Reshaping a nanobody against an Agrococcus DUF2470 protein

The starting design is a 125-residue nanobody with no well-defined position on its target, a DUF2470 domain-containing protein from Agrococcus. All structures here are models, and every binding outcome is predicted from them rather than measured.

Target sequence: MTFRYTDDVIEAVVHHMNGDHGDDQLAIVREHARPDAASATLVTLGADGLGFDVEVPEGPELVTERVTVAWPMPIAERADIRRAVVALMPRENTD

Starting nanobody: AVQLQASGGGFVQPGGSLRLSCAASGFTSGYDFMGWFRQAPGKEREFVSAITGFDGDLYYADSVKGRFTISRDNSKNTVYLQMNSLRAEDTATYYCAATKRLRVYGQRPSDYDYWGQGTQVTVSS

Modelled complex:
């Protein structure tokens, strides 16, 4: 079964993640795409993954770059999106 | 500030039903988990049920599966626990809880940052 990325789903995920999980998003982008990212804002999601606007250094300035982080698992239902986001987060240090 | 208000407790005979409500305020970007715990006298607070704010996924303790149903209203800020086929062992103070932490399992009290006042459920035979 192919999951459909409706506008309502995209808006809900974007709103939730940008509202309370900005640090988590930056950690995801640094782990999987741009280690030098200064910020990450989720702008969309779809079959190809999470779409971020990312600020990265370019000389003395920061520039915005669109970055896609691929899903680490198949997305077959709505609940898979949260599971996938958690799976993308860097592993916590344990002593 | 997040505030949770639980209500709906009462006295009921075995086999009866009750519906608990938890009204939340202060969640501007939503919650990651919202749900119910219970504590009987002399026991640890134990997980009952939770719903994820992200996608509405549902979780139940094994002891309540098939008897209890968690749901929420259209705003997603009021969560309900429909308790059917109540048993004496369901007697406890029921607490509503919520968290905004993404990386939690959602089934331990330590996963939750916001707690409501308890509401008493008593099932007497």
């Amino acid at each position: 079964m192919t999951f459909r990325y409706t506008d309502d789903v995209i808006e809900a995920v974007v709103h939730h993640m940008n509202g309370d999980h900005g640090d988590d998003q930056l950690a995801i982008v640094r782990e999987h795409a741009r280690p030098d990212a200064a910020s990450a804002t989720l702008v969309t999601l779809g079959a190809d993954g999470l779409g971020f606007d990312v600020e990265v250094p370019e000389g003395p300035e920061l520039v915005t770059e669109r970055v896609t982080v691929a899903w680490p698992m198949p997305i077959a239902e709505r609940a898979d999106i949260r599971r996938a986001v958690v799976a993308l987060m860097p592993r916590e240090n344990t002593d | 500030a997040v505030q949770l208000q639980a209500s709906g407790g009462g006295f009921v005979q075995p086999g009866g039903s009750l519906r608990l409500s938890c009204a939340a305020s202060g969640f501007t970007s939503g919650y990651d988990f919202m749900g119910w715990f219970r504590q009987a006298p002399g026991k640890e607070r134990e997980f009952v049920s939770a719903i994820t704010g992200f996608d509405g996924d549902l979780y139940y303790a094994d002891s309540v599966k098939g008897r209890f149903t968690i749901s929420r209203d259209n705003s997603k800020n009021t969560v309900y626990l429909q308790m059917n086929s109540l048993r004496a062992e369901d007697t406890a103070t029921y607490y509503c809880a919520a968290t905004k932490r993404l990386r939690v399992y959602g089934q331990r009290p330590s996963d939750y940052d916001y707690w409501g006042q308890g509401t008493q459920v008593t099932v007497s035979s």

Residues are numbered sequentially along each chain, without an antibody numbering scheme. Mutations are always in the binder, whose three binding loops are CDR1, CDR2 and CDR3.

1. If the binder takes on S29G, G30T, D32E and F54I, its engagement with the target will likely be impaired. The first three alter CDR1, and the last removes an aromatic ring from CDR2. Neither design can be placed reliably on the target, so contacts cannot explain the decline. The start remains the running best.

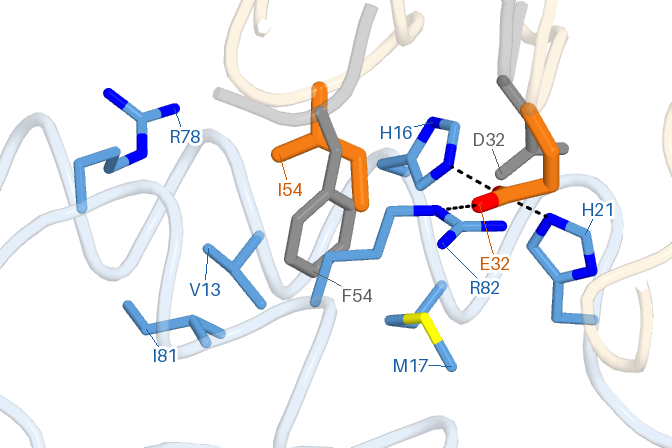
F54I and D32E, with old side chains in gray, new ones in orange, and target residues including H16, H21 and R82 in blue. Only one of the repeated predictions is pictured each time, with dashes for its possible hydrogen bonds; the text goes by what most predictions agree on, which may be fewer bonds.

2. Once F33A is introduced, the nanobody is predicted to become neither a tighter nor a weaker binder. Alanine strips the ring from this CDR1 position and makes no consistent contact with the target. The mutation is not kept.

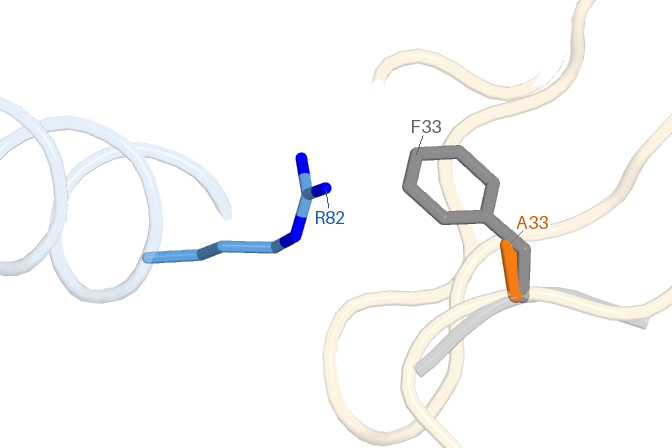
F33A beside the target's R82.

3. The D32E and V104E variant versus the running best: the variant is predicted to bind tighter. A defined pose now emerges. In CDR1, E32 rests against the target's H16 and H21 and hydrogen-bonds to both, perhaps because glutamate reaches one carbon farther than aspartate. In CDR3, E104 forms a backbone hydrogen bond with the target's R82. This round cannot divide the credit, and both mutations carry forward.

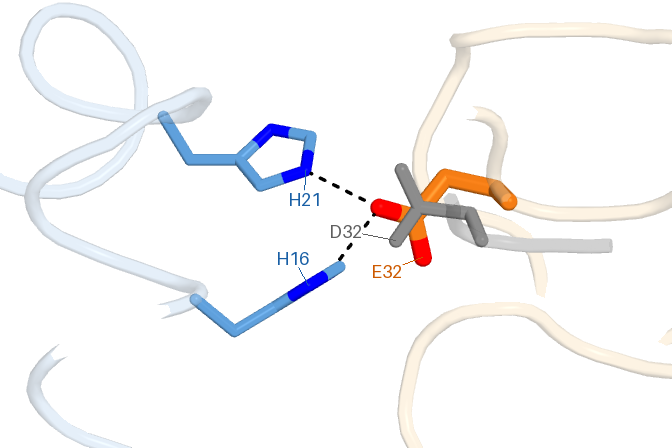
D32E with the target's H16 and H21.

4. With L102N, engagement will likely be severely impaired. The CDR3 leucine lies against the target's M17, H21 and D24, whereas the asparagine variant has no settled pose. A shorter, polar side chain is probably a poor substitute for leucine's hydrophobic surface beside a methionine. L102 stays.

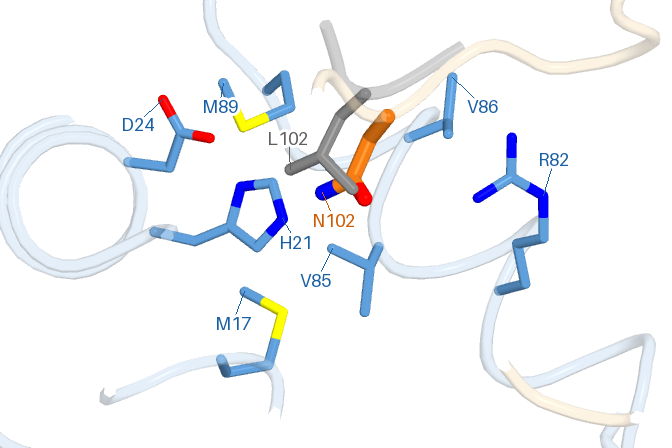
L102N among target residues including M17, H21, D24 and M89.

5. Once E32T and E104N are introduced, the design becomes a much weaker binder in the model. The mutations remove both new glutamates, which engaged the target's H16, H21 and R82, and the pose becomes uncertain again. Threonine may be too short to bridge the histidines, though either change could be responsible. Both are dropped.

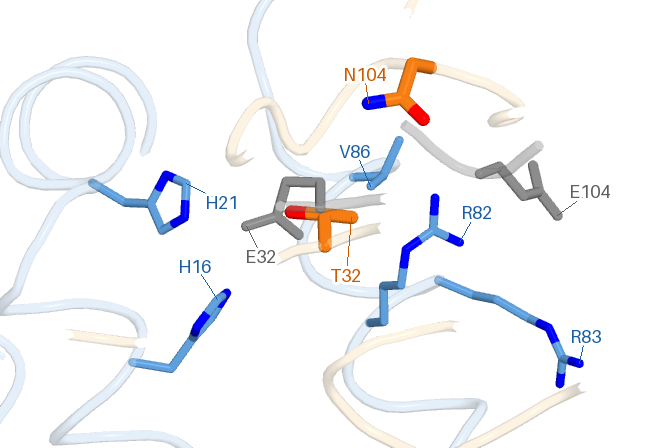
E32T and E104N with the target's H16, H21, R82, R83 and V86.

6. E32T with D55Q versus the running best: the variant is expected to bind far more weakly. In CDR2, D55 had leaned on the target's R78 and formed a salt bridge with its R82, a charge pairing that neutral glutamine cannot make. With the histidine-binding glutamate also gone, no reliable pose remains. Neither mutation is kept.

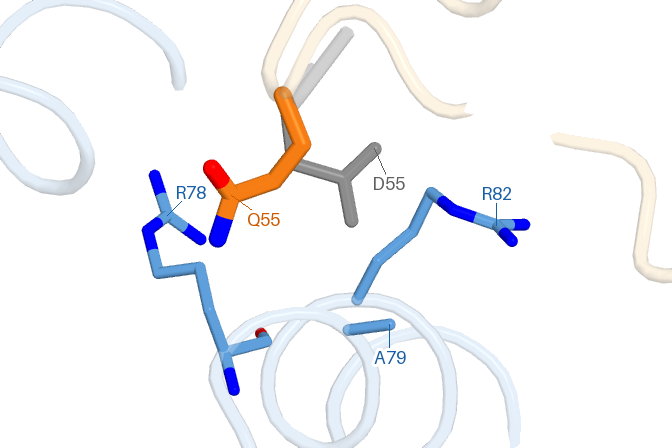
D55Q near the target's R78, A79 and R82, with the variant laid onto the earlier design's pose.

7. If the binder takes on G53S, its engagement will likely be enhanced. This CDR2 position only grazes the target's H16 before and after, so direct contact does not explain the gain. Elsewhere, the binder's E104 comes to rest on the target's R83, while its E32 stops packing against the target's H21. Serine is less flexible than glycine and may steady the loop. S53 joins the running best.

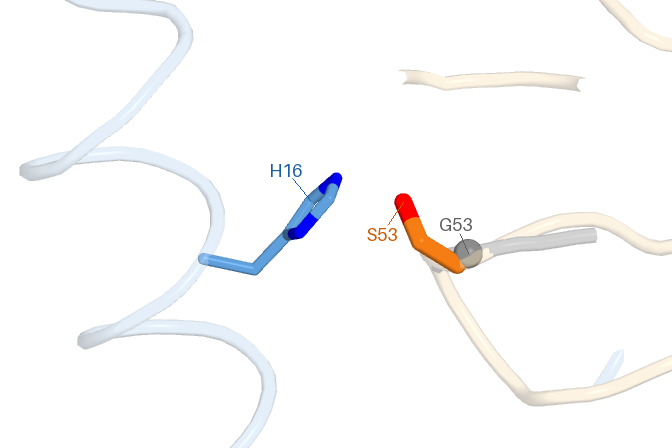
G53S beside the target's H16.

8. Once S53D, D57S, L102I and R103T are introduced, predicted binding becomes much weaker. In CDR2, the new serine goes, as does D57's salt bridge to the target's R82. In CDR3, the well-packed leucine changes shape, and R103, which only brushed the target's R82 and V86, is shortened. The variant finds no clear position, and no single change can be blamed. All four are discarded.

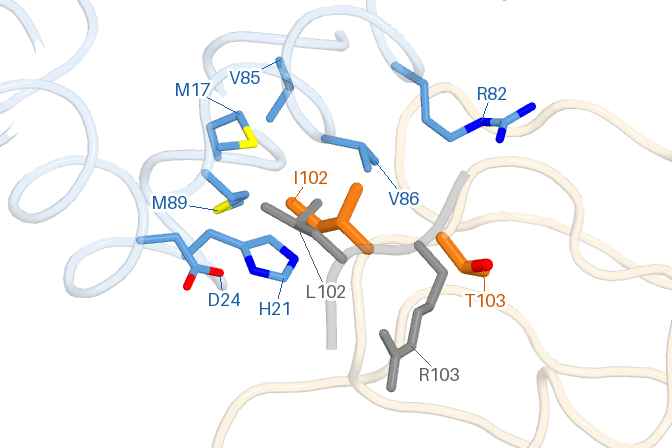
L102I and R103T with target residues including M17, H21, R82 and V86.

9. The S53Y and F54S variant versus the running best: the variant binds far more weakly in the model. The binder's F54 had nestled among the target's V13, H16, M17, I81 and R82, a partly hydrophobic patch formed by helices. Serine probably cannot fill that space, and a bulky tyrosine next door may crowd the loop. The pose is no longer dependable, and the pair is dropped.

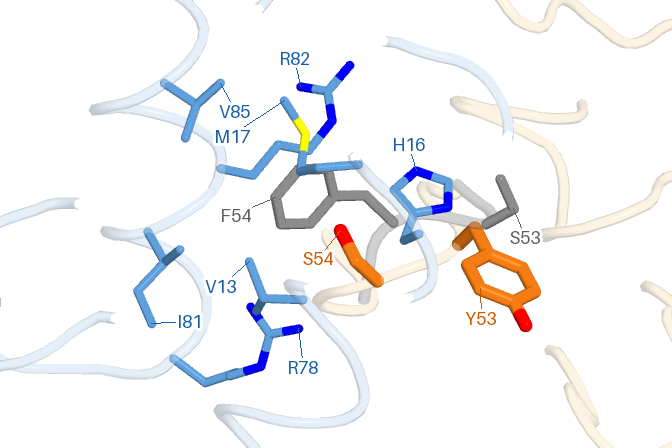
F54S and S53Y with target residues including V13, H16, M17 and I81.

10. With Y59R and R103K, engagement will likely be impaired. In CDR2, Y59 had hydrogen-bonded to the target's R82; arginine instead puts a positive charge near the target's R83, where repulsion is plausible. The binder's D55 and D57 also lose their salt bridges to R82. That target arginine gains a backbone hydrogen bond from K103 and a salt bridge from E32, but these apparently fall short. The running best is unchanged.

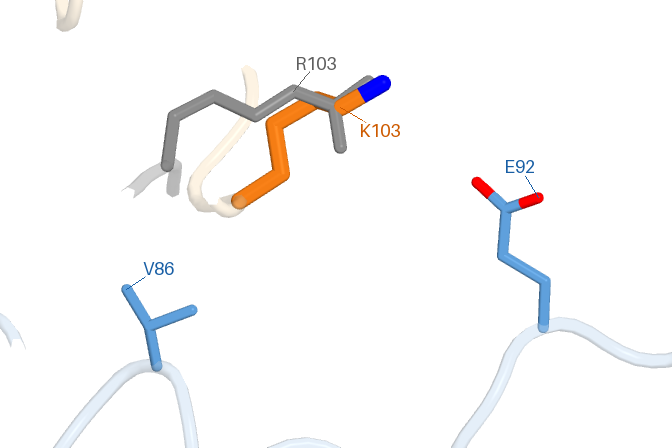
R103K with the target's V86 and E92.

11. Once E104V restores the original valine, the nanobody is predicted to become a weaker binder. The backbone hydrogen bond to the target's R82 survives, but contact with its R83 disappears. The target's R82 also changes partners, losing its bonds to the binder's D55, D57 and Y59 while gaining contacts with E32 and F33. Glutamate seems better suited to this positively charged area, and it stays.

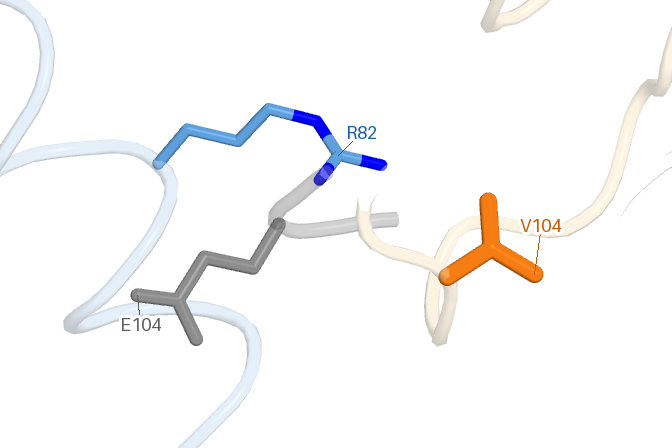
E104V beside the target's R82, with the old binder laid onto the new pose.

12. S29G with G30N versus the running best: the variant is expected to bind tighter. Before, S29 pressed against the target's D20 and G30 had no lasting contact. Now both CDR1 positions skim D20, and the binder's L102 loses contact with the target's M89. These contacts do not explain the gain, though moving the glycine may let the loop bend more comfortably. Both mutations carry forward.

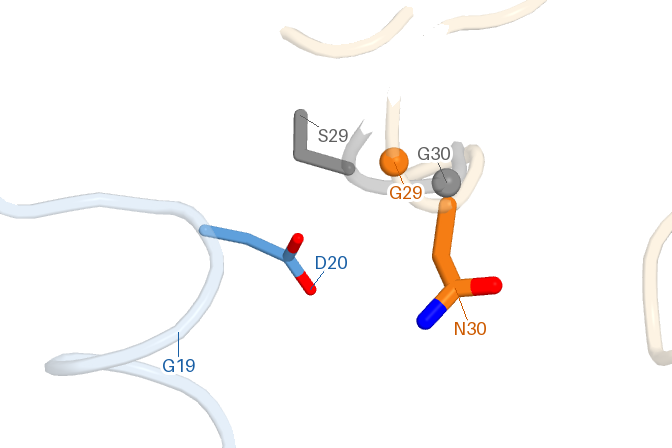
S29G and G30N near the target's G19 and D20.

13. If the binder takes on G29R and D55L, its engagement will likely be greatly impaired. R29 lies against the target's D20, while L55 meets the target's V13, R78 and I81 and adds a backbone hydrogen bond to R78. However, the target's R82 loses both its salt bridge with the binder's D55 and its contact with T52. Extra packing seems not to compensate, although the two mutations' effects cannot be separated. Neither is retained.

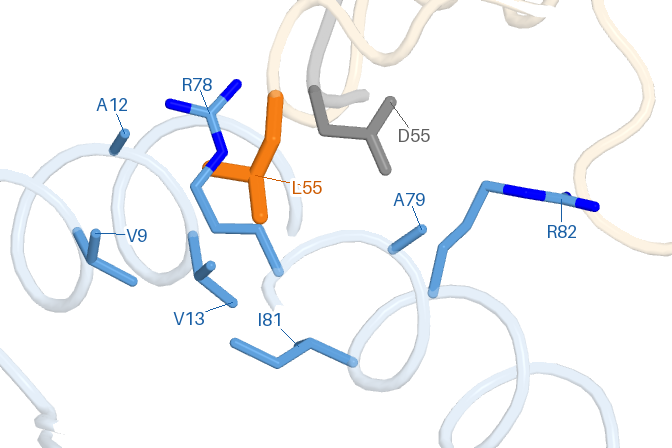
D55L among target residues including V13, R78, I81 and R82.

14. Once F54I and D55Y are introduced, computed binding becomes weaker. Isoleucine touches the target's A12, V13 and H16 and makes a backbone hydrogen bond to its R78, but lacks phenylalanine's contacts with M17, I81 and R82. Tyrosine covers the target's R78, I81 and R82 without supplying a negative charge. The binder's L102 and E104 also lose some packing. The missing ring at 54 and the missing salt bridge may both matter, and the pair is dropped.

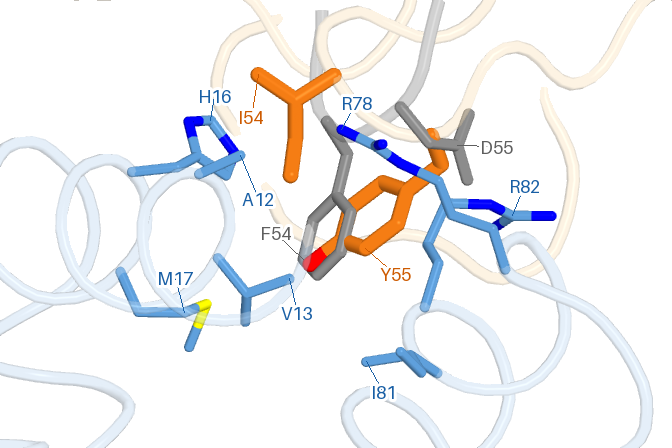
F54I and D55Y with target residues including V13, H16, R78, I81 and R82.

15. The T52V, Y105D, G106V and R108S variant versus the running best: the variant is predicted to bind tighter. In CDR2, valine sits against the target's R82 as threonine did. In CDR3, D105 makes a new, glancing contact with that arginine, while positions 106 and 108 still have no regular partner. The binder's F54 gains a backbone hydrogen bond to the target's R78, and E32 regains packing on the target's H21, though close to its like-charged D20. The binder's D57 and Y59 lose their bonds to R82, so those appear dispensable. The contacts give a mixed picture, but a more negative CDR3 may suit this arginine-rich surface. All four mutations are kept.

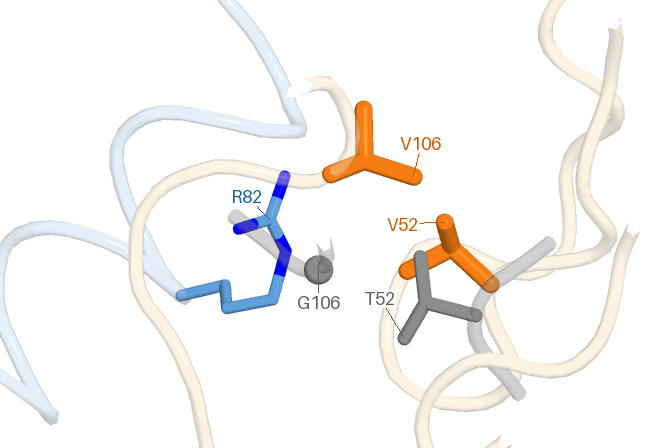
T52V and G106V with the target's R82.

16. With L102Q, engagement will likely be sharply impaired. Glutamine still reaches the target's H21 and M89 but loses M17. The binder's S53 and D55 gain backbone hydrogen bonds, while its E32 and V52 lose packing. As in round 4, a polar amide appears unable to do leucine's hydrophobic job. L102 stays.

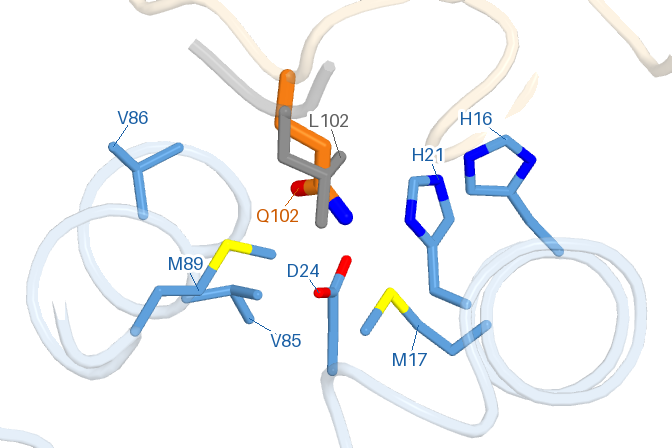
L102Q among target residues including M17, H21 and M89.

The overall best is the design from round 15, which is predicted to bind far better than the start and has a confidently modelled interface. It carries S29G, G30N, D32E, T52V, G53S, V104E, Y105D, G106V and R108S.

Final nanobody: AVQLQASGGGFVQPGGSLRLSCAASGFTGNYEFMGWFRQAPGKEREFVSAIVSFDGDLYYADSVKGRFTISRDNSKNTVYLQMNSLRAEDTATYYCAATKRLREDVQSPSDYDYWGQGTQVTVSS

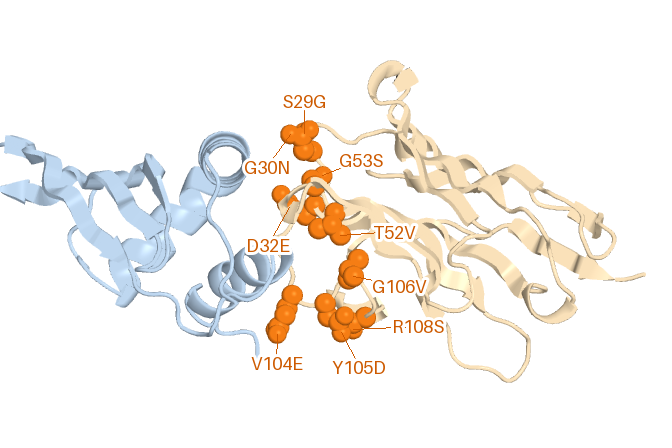
The final complex, with the target in pale blue, the binder in pale orange, and side chains that differ from the start as orange spheres.

So what does this target want? The predictions favor two hydrophobic anchors on the binder. Phenylalanine at 54 covers the target's V13, H16, M17, I81, R82 and V85, while leucine at 102 meets its M17, H21 and M89. The evidence is cleaner for leucine, because F54 was only ever changed alongside other residues.

Around those anchors, the predictions favor well-placed acidic side chains: E32 to hydrogen-bond with the target's H16 and H21, D55 to pair with its R82, and E104 to lie against its R83. The target's R82 is the hub, also receiving packing from the binder's F33 and V52 and backbone hydrogen bonds from R103 and E104. At the edges, serine is preferred to glycine at binder position 53, and N30 hydrogen-bonds to the target's D20.

The models argue against polar amides at binder position 102 and valine at 104. Less directly, since the evidence comes from combined mutations, they also discourage shortening E32, removing the ring at 54, neutralizing D55, or bringing positive charge close to the target's R83.